Designing an antibody Fv against a putative minor capsid protein from Lacticaseibacillus

Target sequence: MSVIQPDRAWLNDTVTVERFLGEGDYNKPTYDKAITLAPVRVDLTKDFSGVGANRTIVANATVFLFAAYTAGYPDAIDDSWLQARLTFNDHQYKVVDWSSHEEPDSSAPFSIELKVI

Starting heavy (HC) and light (LC) variable domains, each numbered sequentially: VH: EVQLVESGGDLVKPGGSLKLSCAASGFTFSEYFMSWVRQTPDKRLEWVATINKSGRYKYYPDTVKGRFTISRDNAKNTLYLQMSSLKSEDTAMYYCTRNILDEYDWPAGMDYWGQGTSVTVSS VL: NIMMTQSPSSLAVSAGEKVTMNCKSSQSLFHIAFKKDALAWYQQKPGQSPKLLIYWASTRASGVPDRFTGSGSGTDFTLTISSVQTEDLAVYYCHQYLSNLDQTFGGGTKLEIK

The predicted pose of the binder on its target:
Amino acid sequence: MSVIQPDRAWLNDTVTVERFLGEGDYNKPTYDKAITLAPVRVDLTKDFSGVGANRTIVANATVFLFAAYTAGYPDAIDDSWLQARLTFNDHQYKVVDWSSHEEPDSSAPFSIELKVI
Amino acid sequence: EVQLVESGGDLVKPGGSLKLSCAASGFTFSEYFMSWVRQTPDKRLEWVATINKSGRYKYYPDTVKGRFTISRDNAKNTLYLQMSSLKSEDTAMYYCTRNILDEYDWPAGMDYWGQGTSVTVSS
Amino acid sequence: NIMMTQSPSSLAVSAGEKVTMNCKSSQSLFHIAFKKDALAWYQQKPGQSPKLLIYWASTRASGVPDRFTGSGSGTDFTLTISSVQTEDLAVYYCHQYLSNLDQTFGGGTKLEIK
């Protein structure tokens, strides 16, 4: 997927992310220290899988991070980010997927997309 | 004691290439963003490049993008600037700089500067 | 592209006097993650490399005397030296680092001691 470097003004949102550390006592999830990612872009457009009446929601929102603008931008992203708790506007979401653009000889910006539910 | 020592500055002809090095000591090199900043003969300061801790993310102004490449070798505590297609306006003192380590890994300025290495681009 | 304009280009004062110099950006330097302005001040003495004085507009770097004070917000920033010393002879530069793609320095203010 080709990602175009946006104007900085496009990124107006703040989120916090707490990485999932596993389940503690009574199968209660435990999380690492919250980090702030800002500025980011939160797109509240829902993603669906399937067609027609059989569609299912696969993400309630997509969060876009750009290395050029976003404080807290991770040095690396991998599956350890799955199940992270993401907070936006006092609502909590779970990270269910991620993708990134990190190819150094491309004109596309270094960026991360987080899919949350 | 933090030290940054640049080397590799030279006199080169337009269109030429040059590779600058910066030997770092006195701190954990791999934990810091690093930058190159140049000072032109009229004493203006110009940002040239920034590289993150791992060397994965590299940032350049349009004036040098495509011609300059910043890189680092964390095993050797060395920062590099590969310059190609050099122009007379690239004539400057080139400083190796360490970006201040701040919350969220944002490069909030340059708390240590080397003594510089001189690059002259002239026919 | 954020332009940085410093004023005055030069000034001369006697030791012990208060000095104020200004830096203006063409856009707000407020960084929403830090809730601070992404602006630094540097001092460059004759024959030396620049030295960091202030970052995040008002935070004094380690080892910098408290006579150096950074202030201002948004687009208008000030460096104040409350009682100038003879060793403060230098050119002073402001620097914005709001994004990793666009870092710019002001043209400098030269401070001379009468």
């Amino acid at each position: 997927m080709s990602v175009i470097q946006p104007d900085r003004a496009w990124l107006n949102d703040t989120v916090t992310v707490e990485r999932f550390l596993g389940e503690g006592d009574y199968n209660k999830p435990t999380y690492d220290k919250a980090i702030t990612l800002a500025p980011v872009r939160v797109d509240l457009t829902k993603d669906f899988s399937g067609v027609g009446a059989n569609r299912t929601i696969v993400a309630n929102a997509t969060v876009f991070l750009f290395a050029a603008y976003t404080a807290g931008y991770p040095d690396a992203i991998d599956d350890s980010w799955l199940q992270a708790r993401l907070t936006f506007n006092d609502h909590q979401y779970k990270v269910v997927d991620w993708s990134s653009h990190e190819e150094p000889d491309s004109s596309a910006p270094f960026s991360i997309e987080l899919k949350v539910i | 004691e933090v030290q940054l020592v640049e080397s590799g500055g030279d006199l080169v002809k337009p269109g030429g290439s040059l590779k600058l090095s910066c030997a770092a000591s006195g701190f954990t090199f791999s934990e810091y963003f690093m930058s190159w900043v140049r000072q032109t003969p009229d004493k203006r300061l110009e940002w040239v490049a920034t590289i993150n801790k791992s060397g994965r993310y590299k940032y350049y102004p349009d004036t040098v993008k495509g011609r300059f490449t910043i890189s680092r070798d964390n095993a050797k505590n060395t920062l590099y600037l590969q310059m190609s297609s050099l122009k007379s306006e690239d004539t400057a003192m080139y400083y190796c700089t360490r970006n201040i380590l701040d919350e969220y890994d944002w490069p909030a300025g340059m708390d240590y500067w080397g003594q510089g290495t001189s690059v002259t681009v002239s026919s | 592209n954020i332009m940085m304009t410093q004023s005055p280009s030069s000034l001369a004062v006697s030791a012990g006097e208060k000095v104020t110099m200004n830096c203006k950006s063409s856009q707000s330097l407020f960084h929403i993650a830090f809730k601070k302005d992404a602006l630094a001040w540097y001092q460059q003495k004759p024959g030396q490399s620049p030295k960091l004085l202030i970052y995040w507009a008002s935070t004094r770097a380690s080892g910098v005397p408290d006579r150096f004070t950074g202030s201002g917000s948004g687009t208008d920033f000030t460096l104040t030296i409350s009682s100038v010393q003879t060793e403060d002879l230098a050119v002073y530069y402001c620097h914005q680092y709001l994004s990793n793609l666009d870092q710019t320095f002001g043209g400098g203010t030269k401070l001379e001691i009468k």

All structures here are computer models, and the binding outcomes are predicted from them rather than measured.

1. The first design carries HC Y104N + LC S28G. HC Tyr104, in CDR-H3, hydrogen-bonds to target Thr36, rests against Thr36, Ala71 and Gly72, and pairs backbone to backbone with Gly72; LC Ser28, in CDR-L1, only grazes target Arg8. In predicted binding, this design outperforms the starting one, and it becomes the parent sequence, the best so far on which further mutations are made. HC Asn104 keeps the packing and backbone pairing and hydrogen-bonds to the main chain of Thr36, while LC Gly28 makes no lasting contact. A compact amide seems sufficient here, though either mutation could account for the gain.

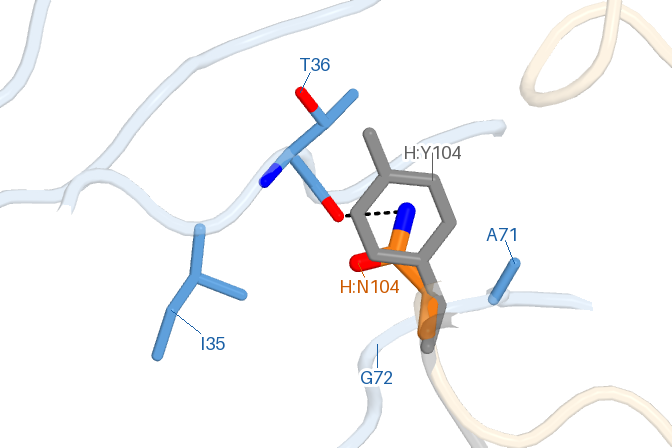
HC Y104N beside target Ile35, Thr36, Ala71 and Gly72, with the old side chain in gray, the new one in orange and target residues in blue. Dashes in these pictures mark polar contacts in a single prediction; a bond that most other predictions lack is treated as absent in the text.

2. LC N100H changes a CDR-L3 asparagine that hydrogen-bonds to the backbone of target Ala67, lies against Ala68 and pairs with its main chain. Following this mutation, the complex shows impaired predicted binding, so the parent sequence stands. Histidine keeps the Ala68 contacts but loses the bond to Ala67. Although also polar, its ring probably cannot place a hydrogen-bonding group where the smaller amide does.

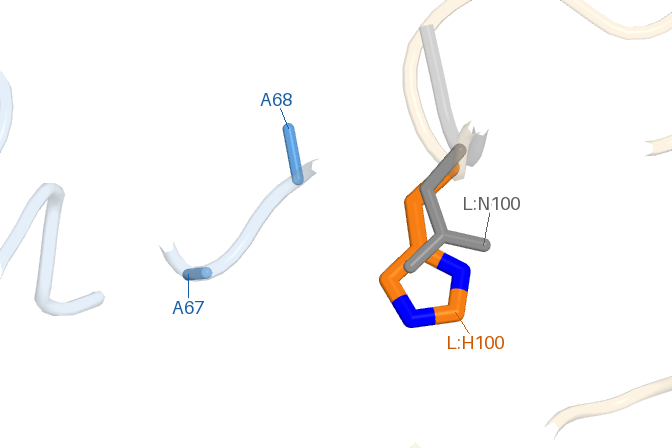
LC N100H with target Ala67 and Ala68.

3. HC R56Y replaces a CDR-H2 arginine that forms a salt bridge with target Glu102 and a hydrogen bond to the backbone of Asp75. Think of it as a predicted downgrade to binding; the arginine stays. Tyrosine merely leans on Glu102, and the polar links disappear. This acidic patch likely prefers a flexible, positively charged donor to a neutral ring.

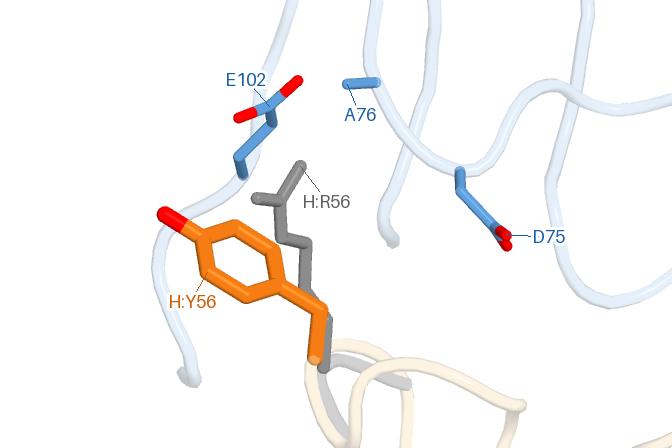
HC R56Y with target Asp75, Ala76 and Glu102.

4. In HC W106F + LC F34I, the original residues share a target loop: HC Trp106 in CDR-H3 covers Tyr69, Thr70 and Ala71, and LC Phe34 in CDR-L1 sits against Ala71. The direction of predicted binding is steeply downward, and neither mutation is kept. HC Phe106 reaches only Ala71, which LC Ile34 hardly meets. HC Asn104 also loses its Thr36 bond and Gly72 packing, although HC Arg56 gains packing against Glu102. Smaller side chains plausibly leave the loop poorly covered, but we cannot divide the loss between them.

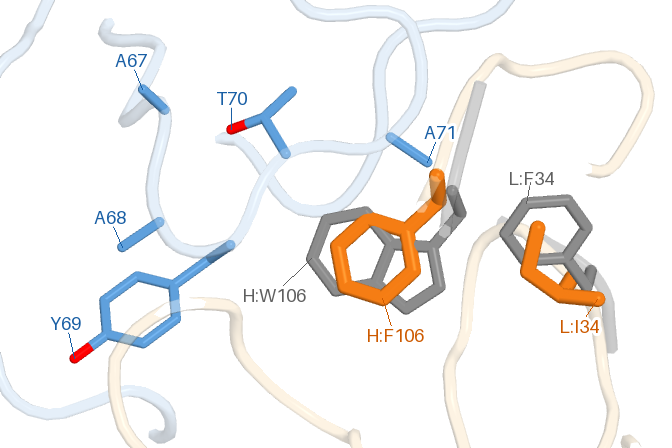
HC W106F + LC F34I along target residues Ala67 to Ala71.

5. LC N100W places tryptophan at the asparagine that engages target Ala67 and Ala68. In its presence, predicted binding appears greatly diminished, and the parent sequence is retained. The model yields no reliable bound arrangement, so new contacts cannot be assigned. Taken with histidine, this suggests that the site needs a small polar group fitted closely to the target backbone.

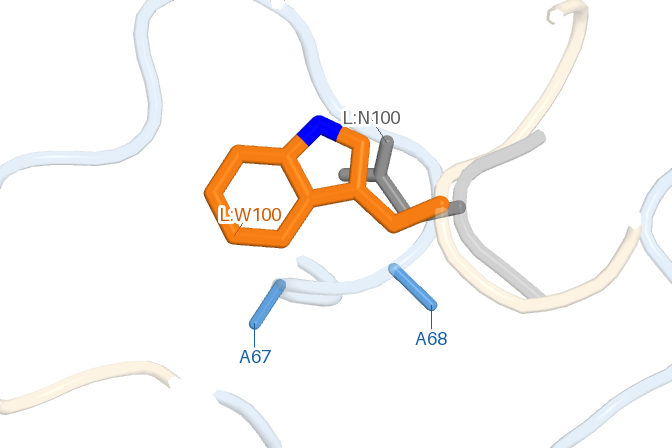
LC N100W with target Ala67 and Ala68.

6. LC A33L enlarges a CDR-L1 alanine that touches target Ala38. Set against the parent sequence, this design underperforms in predicted binding and is dropped. Leucine keeps Ala38 and also reaches Thr36 and Ala71, so lost contacts do not explain the result. Crowding is one possibility; touching more of the target need not mean fitting it better.

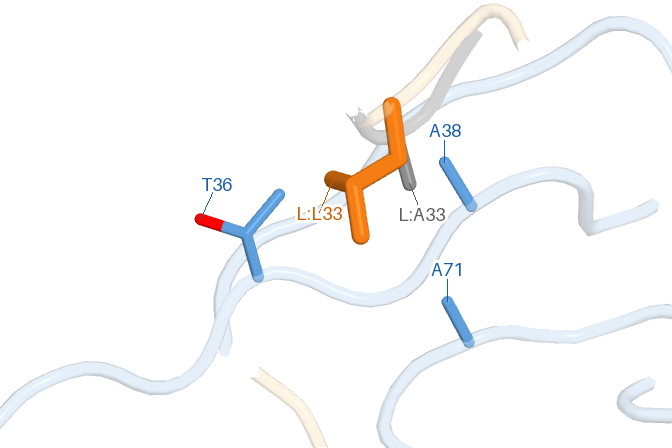
LC A33L with target Thr36, Ala38 and Ala71.

7. LC L101I alters a CDR-L3 leucine nestled against target Gln5, Ala68 and Tyr69. After this mutation, the complex shows improved predicted binding, and the design becomes the parent sequence. Isoleucine touches the same residues, so the contacts alone give no reason. Its branch lies nearer the backbone, which may improve the fit or steady the loop while preserving hydrophobic character.

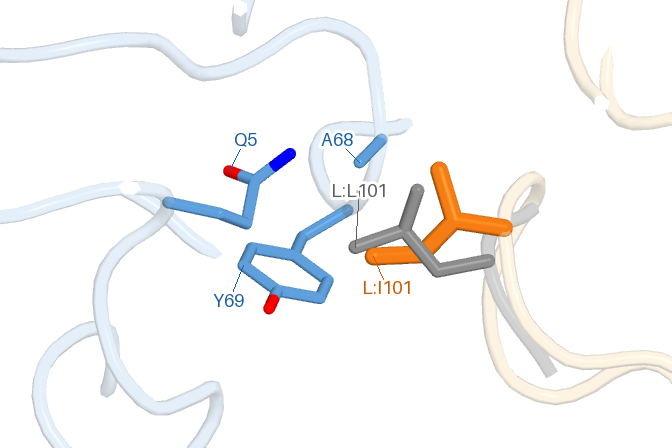
LC L101I with target Gln5, Ala68 and Tyr69.

8. Next comes HC Y57G + LC I32L. HC Tyr57, in CDR-H2, lies against target Tyr73, Asp75 and Phe110 and hydrogen-bonds to Glu102 and the backbones of Pro74 and Asp75; LC Ile32, in CDR-L1, contacts target Asn12, Ala38 and Pro39. Think of the pair as a predicted upgrade to binding, and both mutations carry forward. HC Gly57 gives up the tyrosine's interactions and just brushes Pro109, while LC Leu32 adds Asp13 to the existing contacts. Leucine may fit better, or removing the ring may relieve strain; this design cannot distinguish the two. The extensive tyrosine contacts are evidently dispensable in this combination.

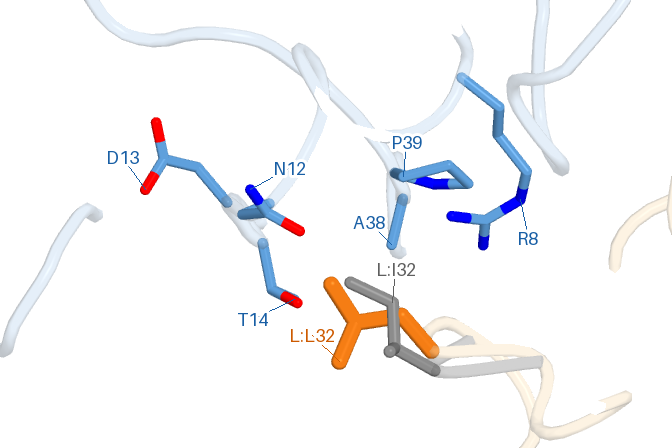
LC I32L with target Arg8, Asn12, Asp13, Thr14, Ala38 and Pro39.

9. LC N100Y + LC I101D changes neighbors in CDR-L3: the asparagine bonded to target Ala67 and Ala68, and the isoleucine against Gln5, Ala68 and Tyr69. Predicted binding moves sharply downward, leaving the parent sequence in place. No dependable docking emerges. Another ring at LC 100 fits the earlier losses, and a charge at LC 101 may be costly to bury, but its separate effect is unknown.

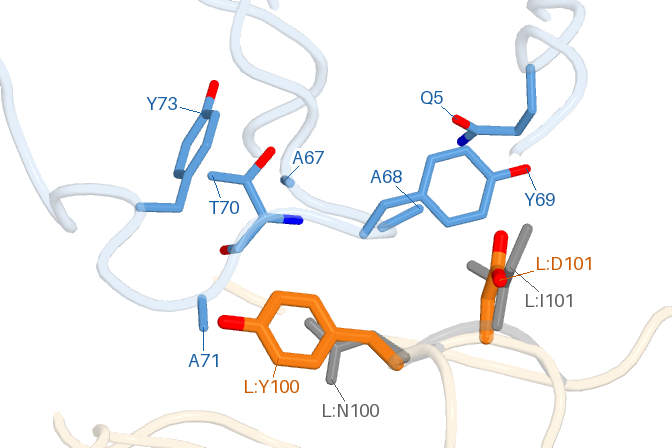
LC N100Y + LC I101D laid onto the parent sequence's pose, near target Gln5, Ala67 to Ala71 and Tyr73.

10. In LC F30D + LC S99F, the CDR-L1 phenylalanine being replaced only skims target Arg8, and the CDR-L3 serine rests on target Tyr69. With these mutations present, predicted binding appears diminished, and they are discarded. LC Asp30 has no persistent contact, whereas LC Phe99 spreads over Arg8, Pro39 and Tyr69. LC Asp102 gains a salt bridge to Arg8, but LC Leu98 loses its packing there. The rearrangement around Arg8 may cost more than it returns, though neither mutation can be singled out.

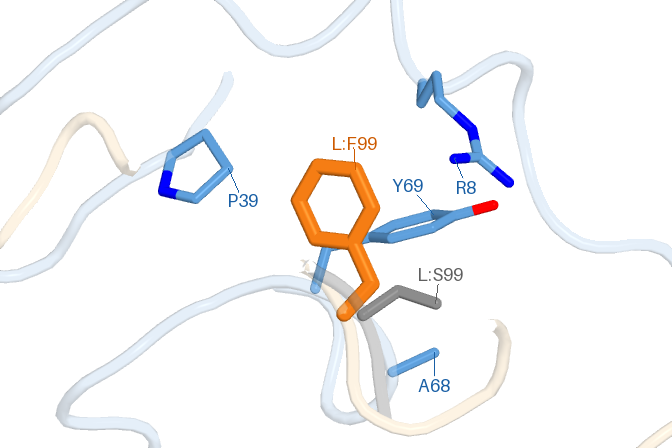
LC S99F with target Arg8, Pro39, Ala68 and Tyr69.

11. LC F34W swaps the phenylalanine against target Ala71 for a larger aromatic residue. The design is predicted to underperform the parent sequence, so phenylalanine stays. Tryptophan makes only glancing contact with Ala71, as isoleucine did in design 4. Since larger and smaller replacements alike lose this packing, shape probably matters more than bulk.

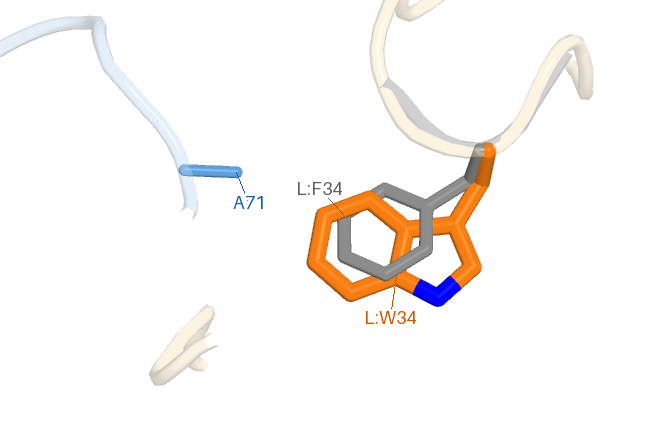
LC F34W with target Ala71.

12. HC G57H restores a side chain where glycine only brushes target Pro109. Following this mutation, the complex shows essentially unchanged predicted binding, and the parent sequence keeps glycine. Histidine settles against Tyr73, Asp75, Glu102 and Phe110 and hydrogen-bonds to Glu102, recovering much of what tyrosine did. These contacts seem to bring little net benefit, perhaps because burying polar groups costs about as much as they return.

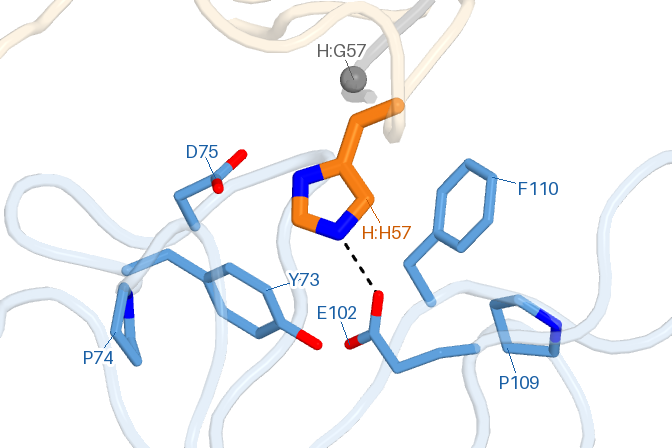
HC G57H with target Tyr73, Pro74, Asp75, Glu102, Pro109 and Phe110.

13. HC G57V + LC N100I puts branched hydrophobic residues at the glycine near target Pro109 and the asparagine bonded to target Ala67 and Ala68. Think of this as a major predicted downgrade to binding; neither mutation is adopted. The model cannot settle on a trustworthy complex. Isoleucine lacks a hydrogen-bonding side chain, and other replacements at LC 100 also fare poorly, making it the likelier cause, although valine may contribute.

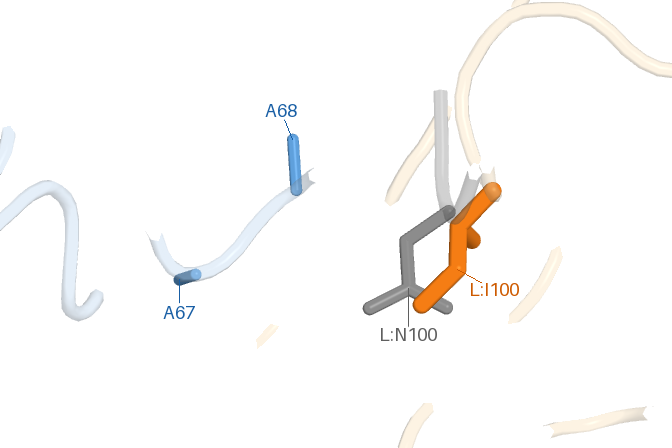
LC N100I with target Ala67 and Ala68.

14. LC H31Y changes a CDR-L1 histidine in light contact with target Ala38, Pro39, Tyr69 and Ala71. The predicted direction for binding is strongly downward, and the histidine remains. Tyrosine presses against Arg8, Pro39 and Ala71 and hydrogen-bonds to the backbones of Ala38, Tyr69 and Ala71. These added contacts do not account for the loss; possibly the longer side chain wedges between target loops and disturbs the surrounding fit.

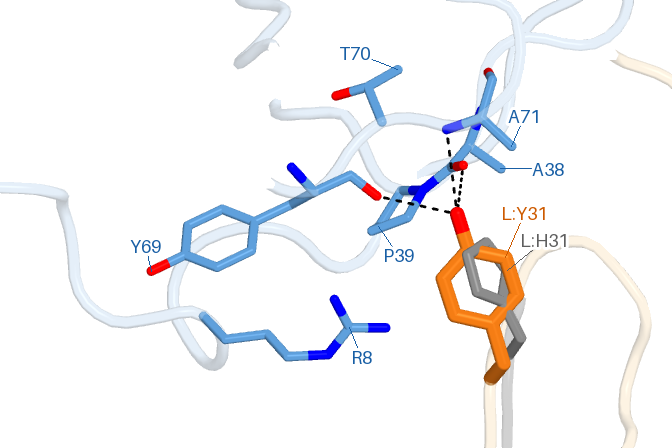
LC H31Y with target Arg8, Ala38, Pro39, Tyr69, Thr70 and Ala71.

The best overall is design 8, which carries HC Y57G + HC Y104N + LC S28G + LC I32L + LC L101I and is predicted to bind far better than the starting antibody.

Final sequence: VH: EVQLVESGGDLVKPGGSLKLSCAASGFTFSEYFMSWVRQTPDKRLEWVATINKSGRGKYYPDTVKGRFTISRDNAKNTLYLQMSSLKSEDTAMYYCTRNILDENDWPAGMDYWGQGTSVTVSS VL: NIMMTQSPSSLAVSAGEKVTMNCKSSQGLFHLAFKKDALAWYQQKPGQSPKLLIYWASTRASGVPDRFTGSGSGTDFTLTISSVQTEDLAVYYCHQYLSNIDQTFGGGTKLEIK

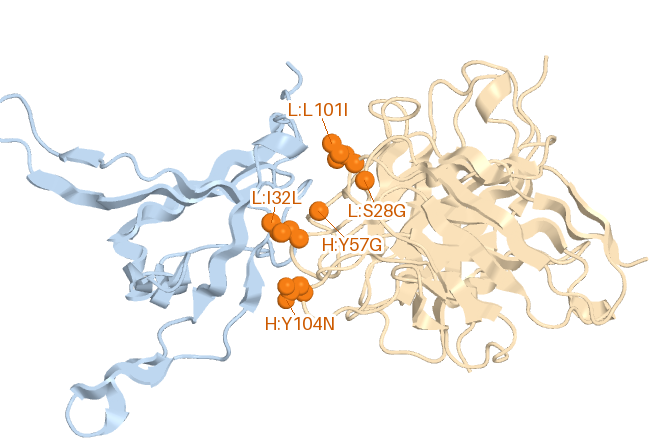
The whole final complex, with the target in pale blue, the binder in pale orange and side chains that differ from the start as orange spheres.

The predictions favor a binder that fits closely along the target loop from Ala67 to Gly72. At one end, they favor the small amide of LC Asn100 against the target backbone, with hydrophobic, beta-branched LC Ile101 beside it and HC Tyr59 and LC Ser99 also touching the loop. Farther along, they favor the aromatic cover of HC Trp106 and LC Phe34, with HC Asn104 linking target Thr36 and Gly72.

Around this core, the favored design offers hydrogen bonds to target Asp75 from HC Asn52, Ser54 and Arg56. Arginine is preferred to tyrosine at HC 56, although its Glu102 salt bridge is absent from the final model. Aliphatic LC Leu32 and small LC Ala33 meet the patch around target Ala38, LC Leu98 rests on target Arg8, and HC 57 accepts glycine or histidine about equally.

The predictions argue against replacing LC Asn100 or Phe34, or enlarging LC His31 or Ala33. With less certainty, because these mutations come only in pairs, they also discourage shrinking HC Trp106, charging LC 101 or adding a ring at LC 99. In these models, shape and well-placed polar groups appear to matter more than added contact.